Scientist: The surface our nanobody covers is a patch of helices and loops, mixing hydrophobic and charged side chains, on the Retrotransposon gag domain-containing protein of Ficus carica, possibly just one domain of it.

The target sequence is: MDEDRDAAMAFFELRPLLFDGTQRTISLAGWLFDMETIFRICHIEAHLQVLLASRCLAGDAKLWWIAQGDQAIHGGSWADFRARIIARYGPPPDEGANAPYRDPNIYGDMHRR

The starting binder is: EVQLVESGGGLVRAGGSLRLSCAASLRSEELSRAIMGWFRQDPGKEREFVAAILWSYGKTSYPDSVKGRFTISKDNARNAVYLQMNNLKPEDTAVYYCAVKLFQTIDTAGYNYWGQGTQVTVSS

Predicted complex (target, then binder):
Amino acid sequence: MDEDRDAAMAFFELRPLLFDGTQRTISLAGWLFDMETIFRICHIEAHLQVLLASRCLAGDAKLWWIAQGDQAIHGGSWADFRARIIARYGPPPDEGANAPYRDPNIYGDMHRR
Amino acid sequence: EVQLVESGGGLVRAGGSLRLSCAASLRSEELSRAIMGWFRQDPGKEREFVAAILWSYGKTSYPDSVKGRFTISKDNARNAVYLQMNNLKPEDTAVYYCAVKLFQTIDTAGYNYWGQGTQVTVSS
């Protein structure tokens, strides 16, 4: 279907920031928010989500993803990818242990201090 | 600096309609890589996603709670988005915020800019 091609084109034309594992350009939480936001608005089908997100990995994060093996790279769900990348690059467990992973800065103006 | 100005809120009876507007102080080229959206918040609760539109492509997204009742649209000439809210329910009572996500902005997580909010109150 040309819908998948159109969705992927819209994804790449946004030129989302690359995640390189250093979090100097974008935090993991920010990058995941961007990926999931684009998936929803561009209607990215489940079978494309990991593929497209992996094209937005760079540096150490790209090498890390390649090392996960063929089954993860080709057969994994977004939920599996998300859990793996959070385990590798996410904050220590006790910073968000009692709540879903959530970057407070994503909710900035609404949660003014 | 980007400014978002919401308007169109107010008091309406259940079953009624309102149309919210949000004008952005952005140039057309900045909107080429932008998502504009509407969020709402009850006091003491987290922000709830309501609607979004991908500016270049016009693709839209809605949660199930408003799908079929709310419609987001854009006006290229005014660099504005609208939220048409039909068949309003008391549960739709909230402060509604306009927001924009700009993908060209480095070191930004989440939506980059938010409006001040406009109150929508739906009475029984």

Colleague: All structures and binding outcomes here come from a prediction model, not from measurements. Numbering runs sequentially along each chain, without an antibody scheme. Each change is made in the binder's parent sequence, the best design so far.

Scientist: Binder Lys59 in CDR2 rests against target Cys42, and Tyr111 in CDR3 against target Phe33. After Lys59Asp and Tyr111Trp, how well does it bind?

Colleague: Probably less well than before. Trp111 keeps Phe33, but Asp59 only grazes target Ile41 and Cys42, and the binder shifts. Aspartate may be too short, though either change could be responsible.

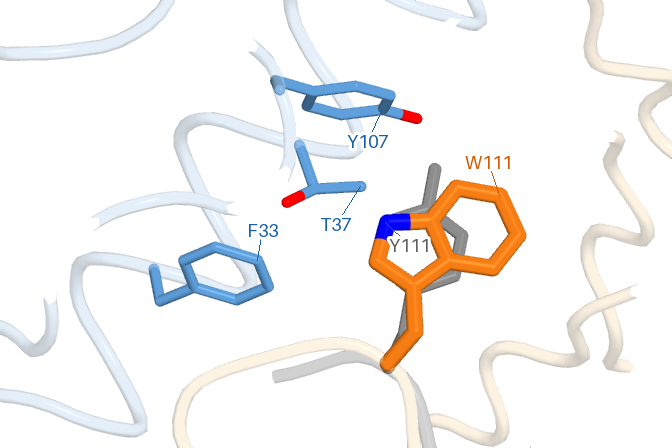
Tyr111Trp near target Phe33, Thr37 and Tyr107, with the old side chain gray, the new one orange and target residues blue. Each close-up shows one of several predicted models, with close polar atoms joined by dashes; only those that persist from model to model count as bonds in the text.

Scientist: In CDR1, Arg33 hydrogen-bonds to the target backbone at Leu14 and Arg15, despite the nearby like charge. Leu54 in CDR2 touches target Leu14. With Arg33Tyr and Leu54Phe, does the binder hold on as well?

Colleague: No, it is predicted to hold less well. Tyr33 bonds to Arg15, and Phe54 spreads across target Ala10, Glu13, Leu14 and Cys42. Losing Arg33's backbone bonds and binder Tyr57's bond to Glu13 may outweigh that, but neither change is isolated.

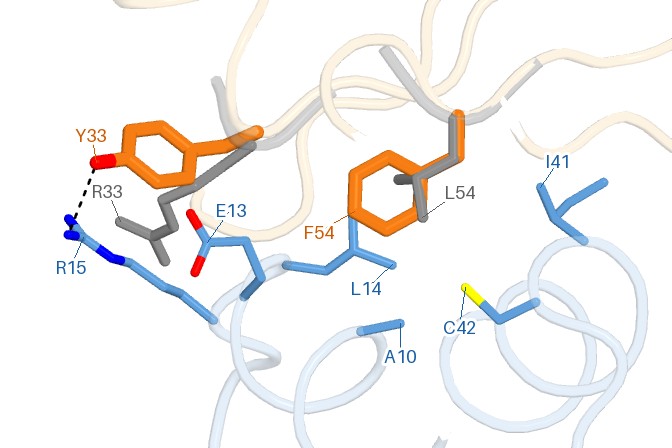
Arg33Tyr and Leu54Phe with target Ala10, Glu13, Leu14, Arg15, Ile41 and Cys42.

Scientist: Ile35 in CDR1 sits against target Ile41. Is the Ile35Met variant a stronger binder than the parent sequence?

Colleague: No, weaker in the prediction. Met35 reaches target Thr37 as well, but the binder moves and Arg33 loses its bond to target Leu14. The longer chain may disturb a snug fit.

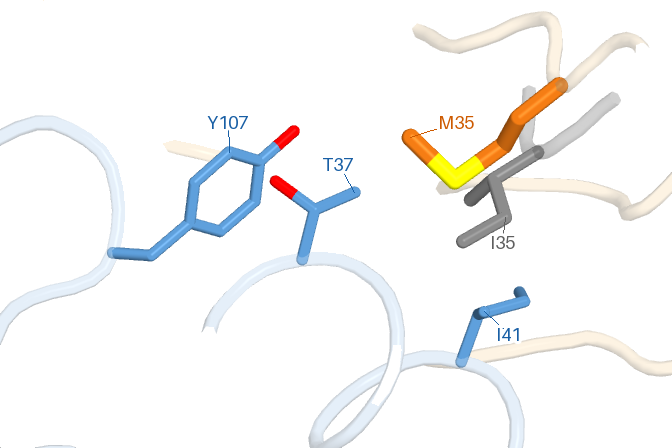
Ile35Met with target Thr37, Ile41 and Tyr107.

Scientist: Gly110 in CDR3 just brushes target Phe33, Asp34 and Ile106. How does Gly110Met change affinity?

Colleague: It probably lowers it greatly. Met110 meets target Phe33, Ile106 and Tyr107, so the contacts don't explain the loss. The loop may need glycine's small size or backbone freedom.

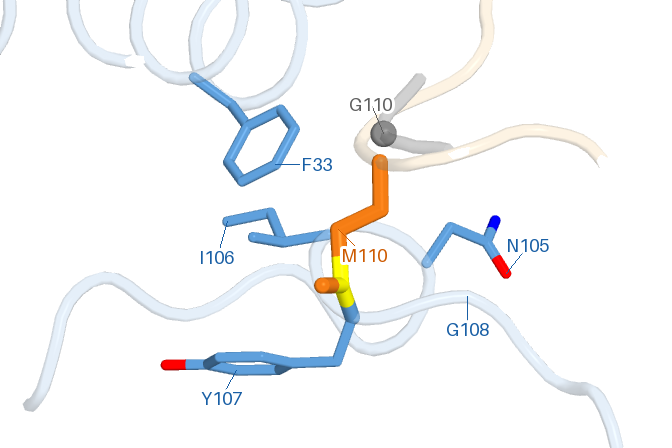
Gly110Met with target Phe33, Asn105, Ile106, Tyr107 and Gly108.

Scientist: Tyr57 in CDR2 lies on target Ala10 and hydrogen-bonds to Glu13, while Arg33 holds the target backbone. Are Arg33Gly and Tyr57Val together a gain or a loss?

Colleague: A predicted loss. Gly33 hardly reaches target Leu14, Val57 makes no lasting contact, and the binder shifts. Both changes remove long polar side chains, so either could matter.

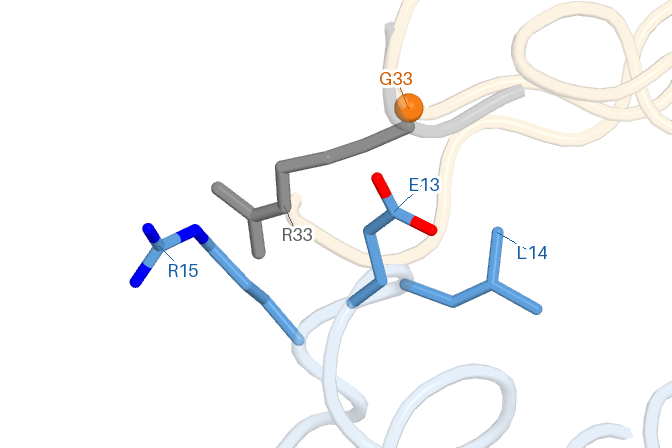
Arg33Gly with target Glu13, Leu14 and Arg15.

Scientist: The backbone of Thr60 in CDR2 hydrogen-bonds to target His43. Is the Thr60Gly version a better binder?

Colleague: No, it is modelled as far poorer. That bond survives, but the binder repositions, losing the bonds from Arg33 to target Leu14 and from Tyr57 to target Glu13. Threonine's branched side chain may keep this strand in shape.

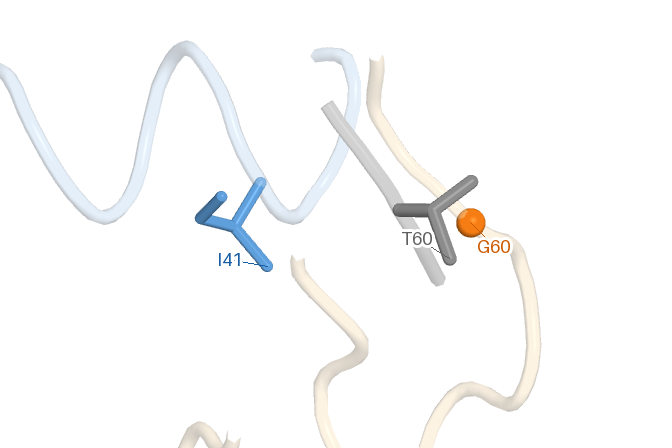
Thr60Gly near target Ile41.

Scientist: Tyr57 still touches target Ala10 and Glu13. After Tyr57Arg, how well does the binder bind?

Colleague: Probably better than before, so this becomes the parent sequence. Arg57 keeps Ala10 and forms salt bridges with target Asp6 and Glu13. A long, positive side chain seems to suit this acidic helix, even though the binder shifts and Arg33 leaves target Leu14.

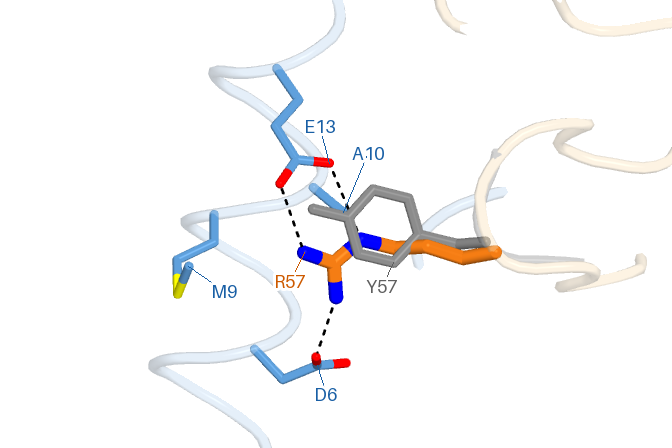
Tyr57Arg with target Asp6, Met9, Ala10 and Glu13.

Scientist: In CDR3, Lys101 touches target Phe33 and pairs with Asp34, while Ala109 touches target Ala29. With Lys101Arg and Ala109Glu, does it hold on as well?

Colleague: Yes, and even better by prediction, so both carry forward. Arg101 keeps the Asp34 salt bridge. Glu109 lies against target Gly30 and hydrogen-bonds to Ser27, which binder Asp107 releases. Arg33 regains its backbone bonds. Arginine's broad charged tip may suit Asp34, but the credit can't be assigned.

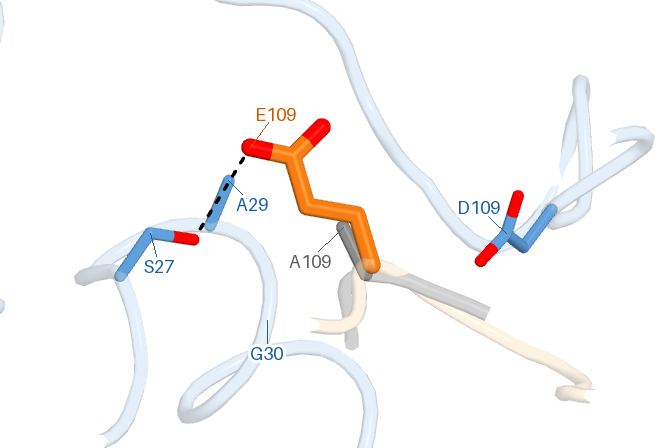
Ala109Glu with target Ser27, Ala29, Gly30 and Asp109.

Scientist: Phe103 in CDR3 nestles among target Leu14, Asp34 and Ile38. Is the Phe103Asn variant a stronger binder?

Colleague: No, it is predicted to be far weaker, and the model cannot place it reliably. A small polar amide presumably cannot replace a ring in this largely hydrophobic spot.

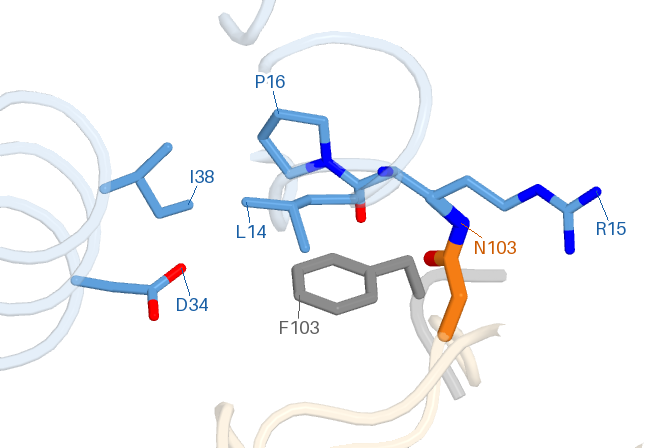
Phe103Asn with target Leu14, Arg15, Pro16, Asp34 and Ile38.

Scientist: How does Phe103Leu, at that same spot, change affinity?

Colleague: It probably lowers it sharply, again with no trustworthy placement. Leucine is hydrophobic too, so the ring's size and flat shape seem to matter.

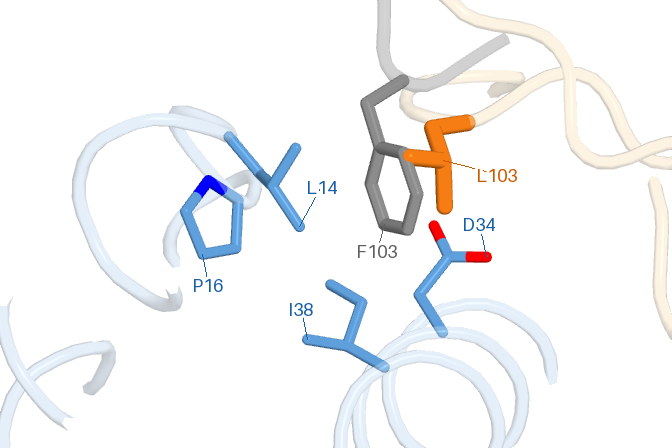
Phe103Leu with target Leu14, Pro16, Asp34 and Ile38.

Scientist: Ala52 in CDR2 only skims target Ile41. Is Ala52Pro a gain or a loss?

Colleague: Seemingly a loss, as modelled. Pro52 makes fuller contact with Ile41, while binder Ser61 loses it. Space may be tight, and proline's rigid backbone may distort the strand.

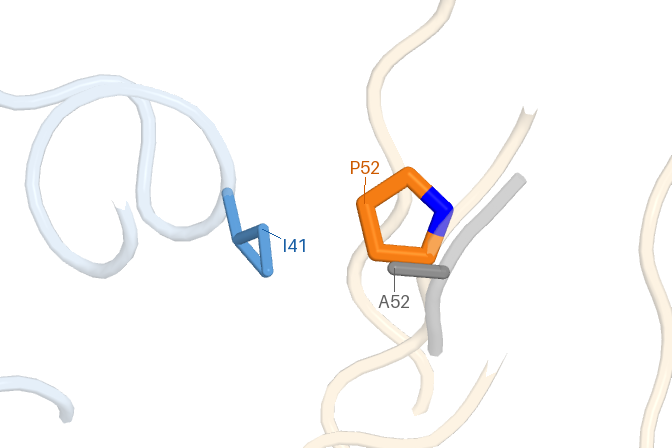
Ala52Pro beside target Ile41.

Scientist: Arg57 rests on target Ala10 and pairs with Glu13. Is the Arg57Asn version better than the parent sequence?

Colleague: No, far poorer in the prediction, with no dependable binding position. Asparagine, like valine earlier, is short and uncharged, and probably lacks the reach to Glu13 that tyrosine and arginine have.

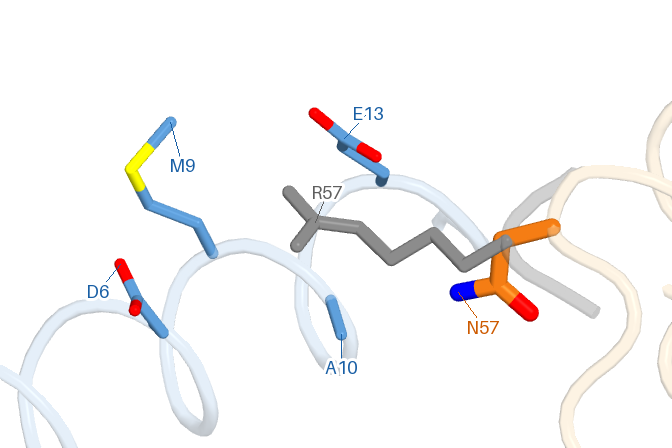
Arg57Asn with target Asp6, Met9, Ala10 and Glu13.

Scientist: Back at Ala52, with its faint contact to target Ile41, how well does the binder bind after Ala52Leu?

Colleague: Probably much less well. Leu52 meets target Arg40 instead, the binder moves, and Arg33 loses its backbone bonds. Together with proline, that suggests little room beyond alanine.

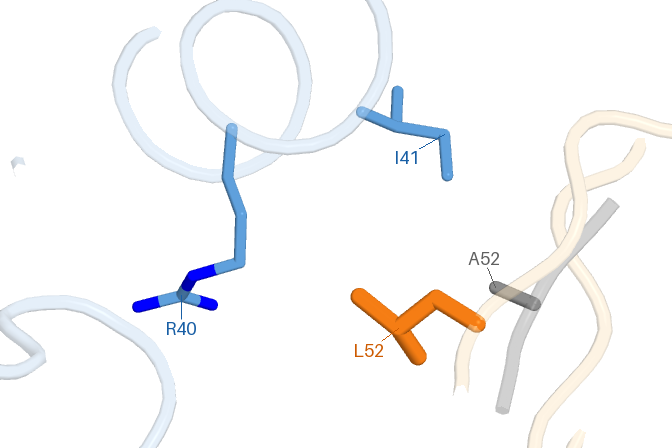
Ala52Leu with target Arg40 and Ile41.

Scientist: Glu109 bonds to target Ser27 and touches Gly30. Does the Glu109Lys variant hold on as well?

Colleague: Yes, about as well in the model, and the parent sequence keeps glutamate. Lys109 turns to target Asn105. Neither the negative charge nor the Ser27 bond seems essential, which hints that Arg101 supplied the earlier gain without proving it.

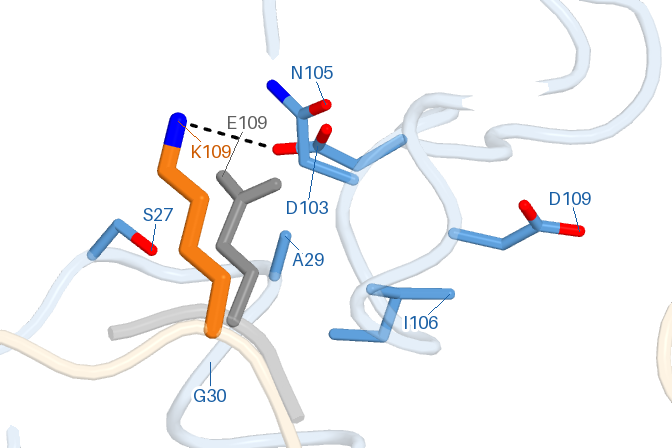
Glu109Lys with target Ser27, Ala29, Gly30, Asp103, Asn105, Ile106 and Asp109.

Scientist: Phe103 sits among target Leu14, Asp34 and Ile38, and Tyr111 against target Phe33. Do Phe103Leu and Tyr111His make a stronger binder?

Colleague: No, a far weaker one by prediction, with an uncertain placement. Phe103Leu does that alone, so we learn little about histidine.

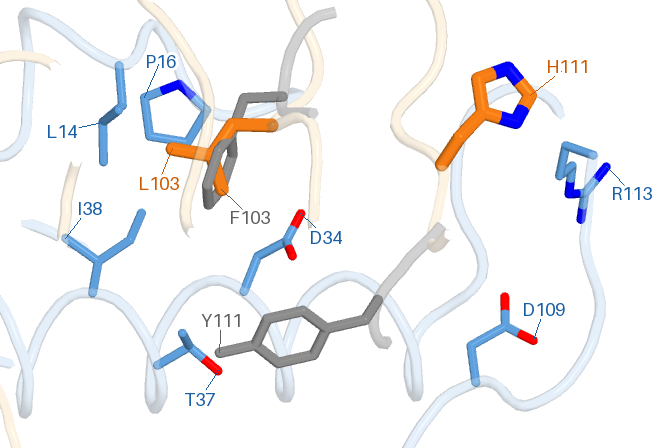
Phe103Leu and Tyr111His laid onto the parent sequence's pose, with target Leu14, Pro16, Asp34, Thr37, Ile38, Asp109 and Arg113.

Scientist: Leu54 leans on target Leu14. How does Leu54Ile change affinity?

Colleague: It probably lowers it considerably. Ile54 touches target Ile41 and Cys42 but gives up Leu14. Branching nearer the backbone may prevent it from reaching that leucine.

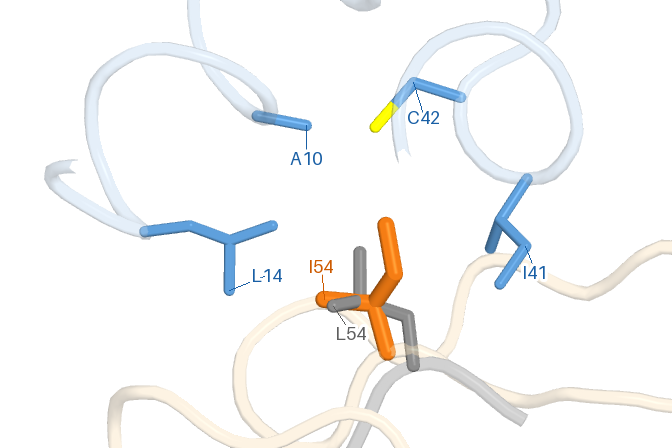
Leu54Ile with target Ala10, Leu14, Ile41 and Cys42.

Scientist: Ser61, at the edge of CDR2, touches target Ile41. Is Ser61His a gain or a loss?

Colleague: A large predicted loss. His61 contacts target Arg40 and Ile41, but Arg33's backbone bonds disappear. The ring may be too bulky for such a close approach.

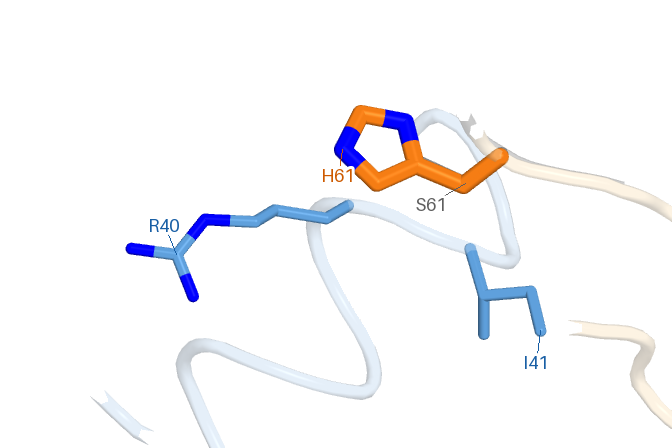
Ser61His with target Arg40 and Ile41.

Scientist: Returning to Leu54 against target Leu14, is the Leu54Tyr version a better binder?

Colleague: Yes, it is predicted to be better, and it carries forward. The binder shifts, and Tyr54 keeps Leu14, adds target Ala10, Ile41 and Cys42, and hydrogen-bonds to Ala10's backbone. The ring appears to bridge these helices while offering a hydroxyl. Phenylalanine lacks that group, but it came with Arg33Tyr, so the comparison is imperfect.

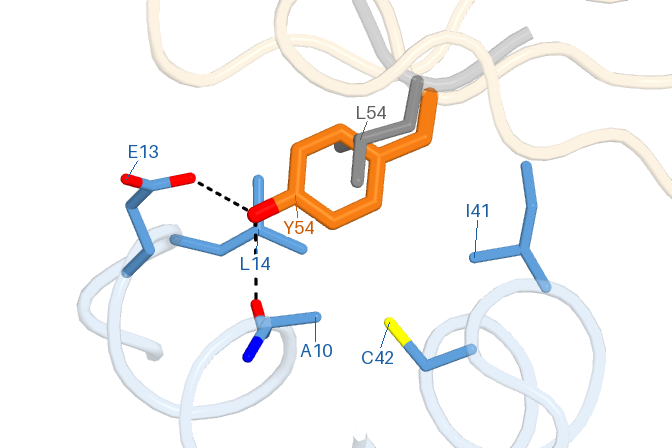
Leu54Tyr with target Ala10, Glu13, Leu14, Ile41 and Cys42.

Scientist: Which design is best overall?

Colleague: The one carrying Leu54Tyr, Tyr57Arg, Lys101Arg and Ala109Glu. It is predicted to bind far better than the start, with a confidently modelled interface.

Its sequence is: EVQLVESGGGLVRAGGSLRLSCAASLRSEELSRAIMGWFRQDPGKEREFVAAIYWSRGKTSYPDSVKGRFTISKDNARNAVYLQMNNLKPEDTAVYYCAVRLFQTIDTEGYNYWGQGTQVTVSS

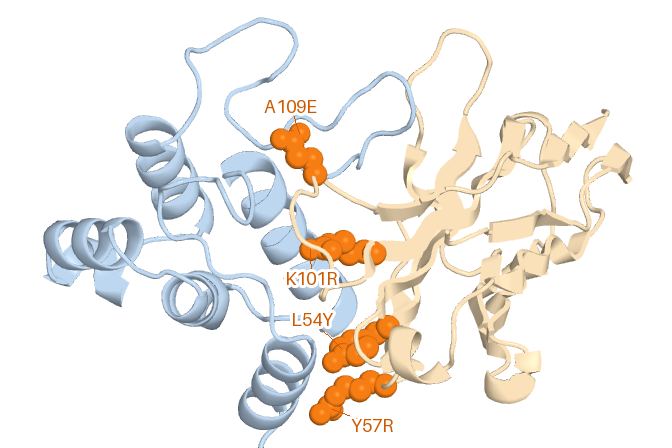
The final complex, with the target pale blue, the binder pale orange and side chains that differ from the start as orange spheres.

Scientist: So what does this target want from a binder?

Colleague: The predictions favor aromatic rings over the hydrophobic patch around target Leu14, Ile38 and Ile41: phenylalanine at binder position 103 and tyrosine at 54, with Ile35 alongside. They favor long, positive side chains at the acidic flanks, with binder Arg57 facing target Glu13 and Arg101 facing target Asp34. Binder Arg33 holds the target backbone and Tyr111 covers target Phe33, though neither is tested alone. Position 109 accepts either charge.

They argue against shrinking binder positions 57 or 103, putting isoleucine at 54 or methionine at 35, replacing Thr60 with glycine, and adding bulk at Ala52, Ser61 or Gly110. Extra contact at those small residues comes with weaker predicted binding, so they are best kept small.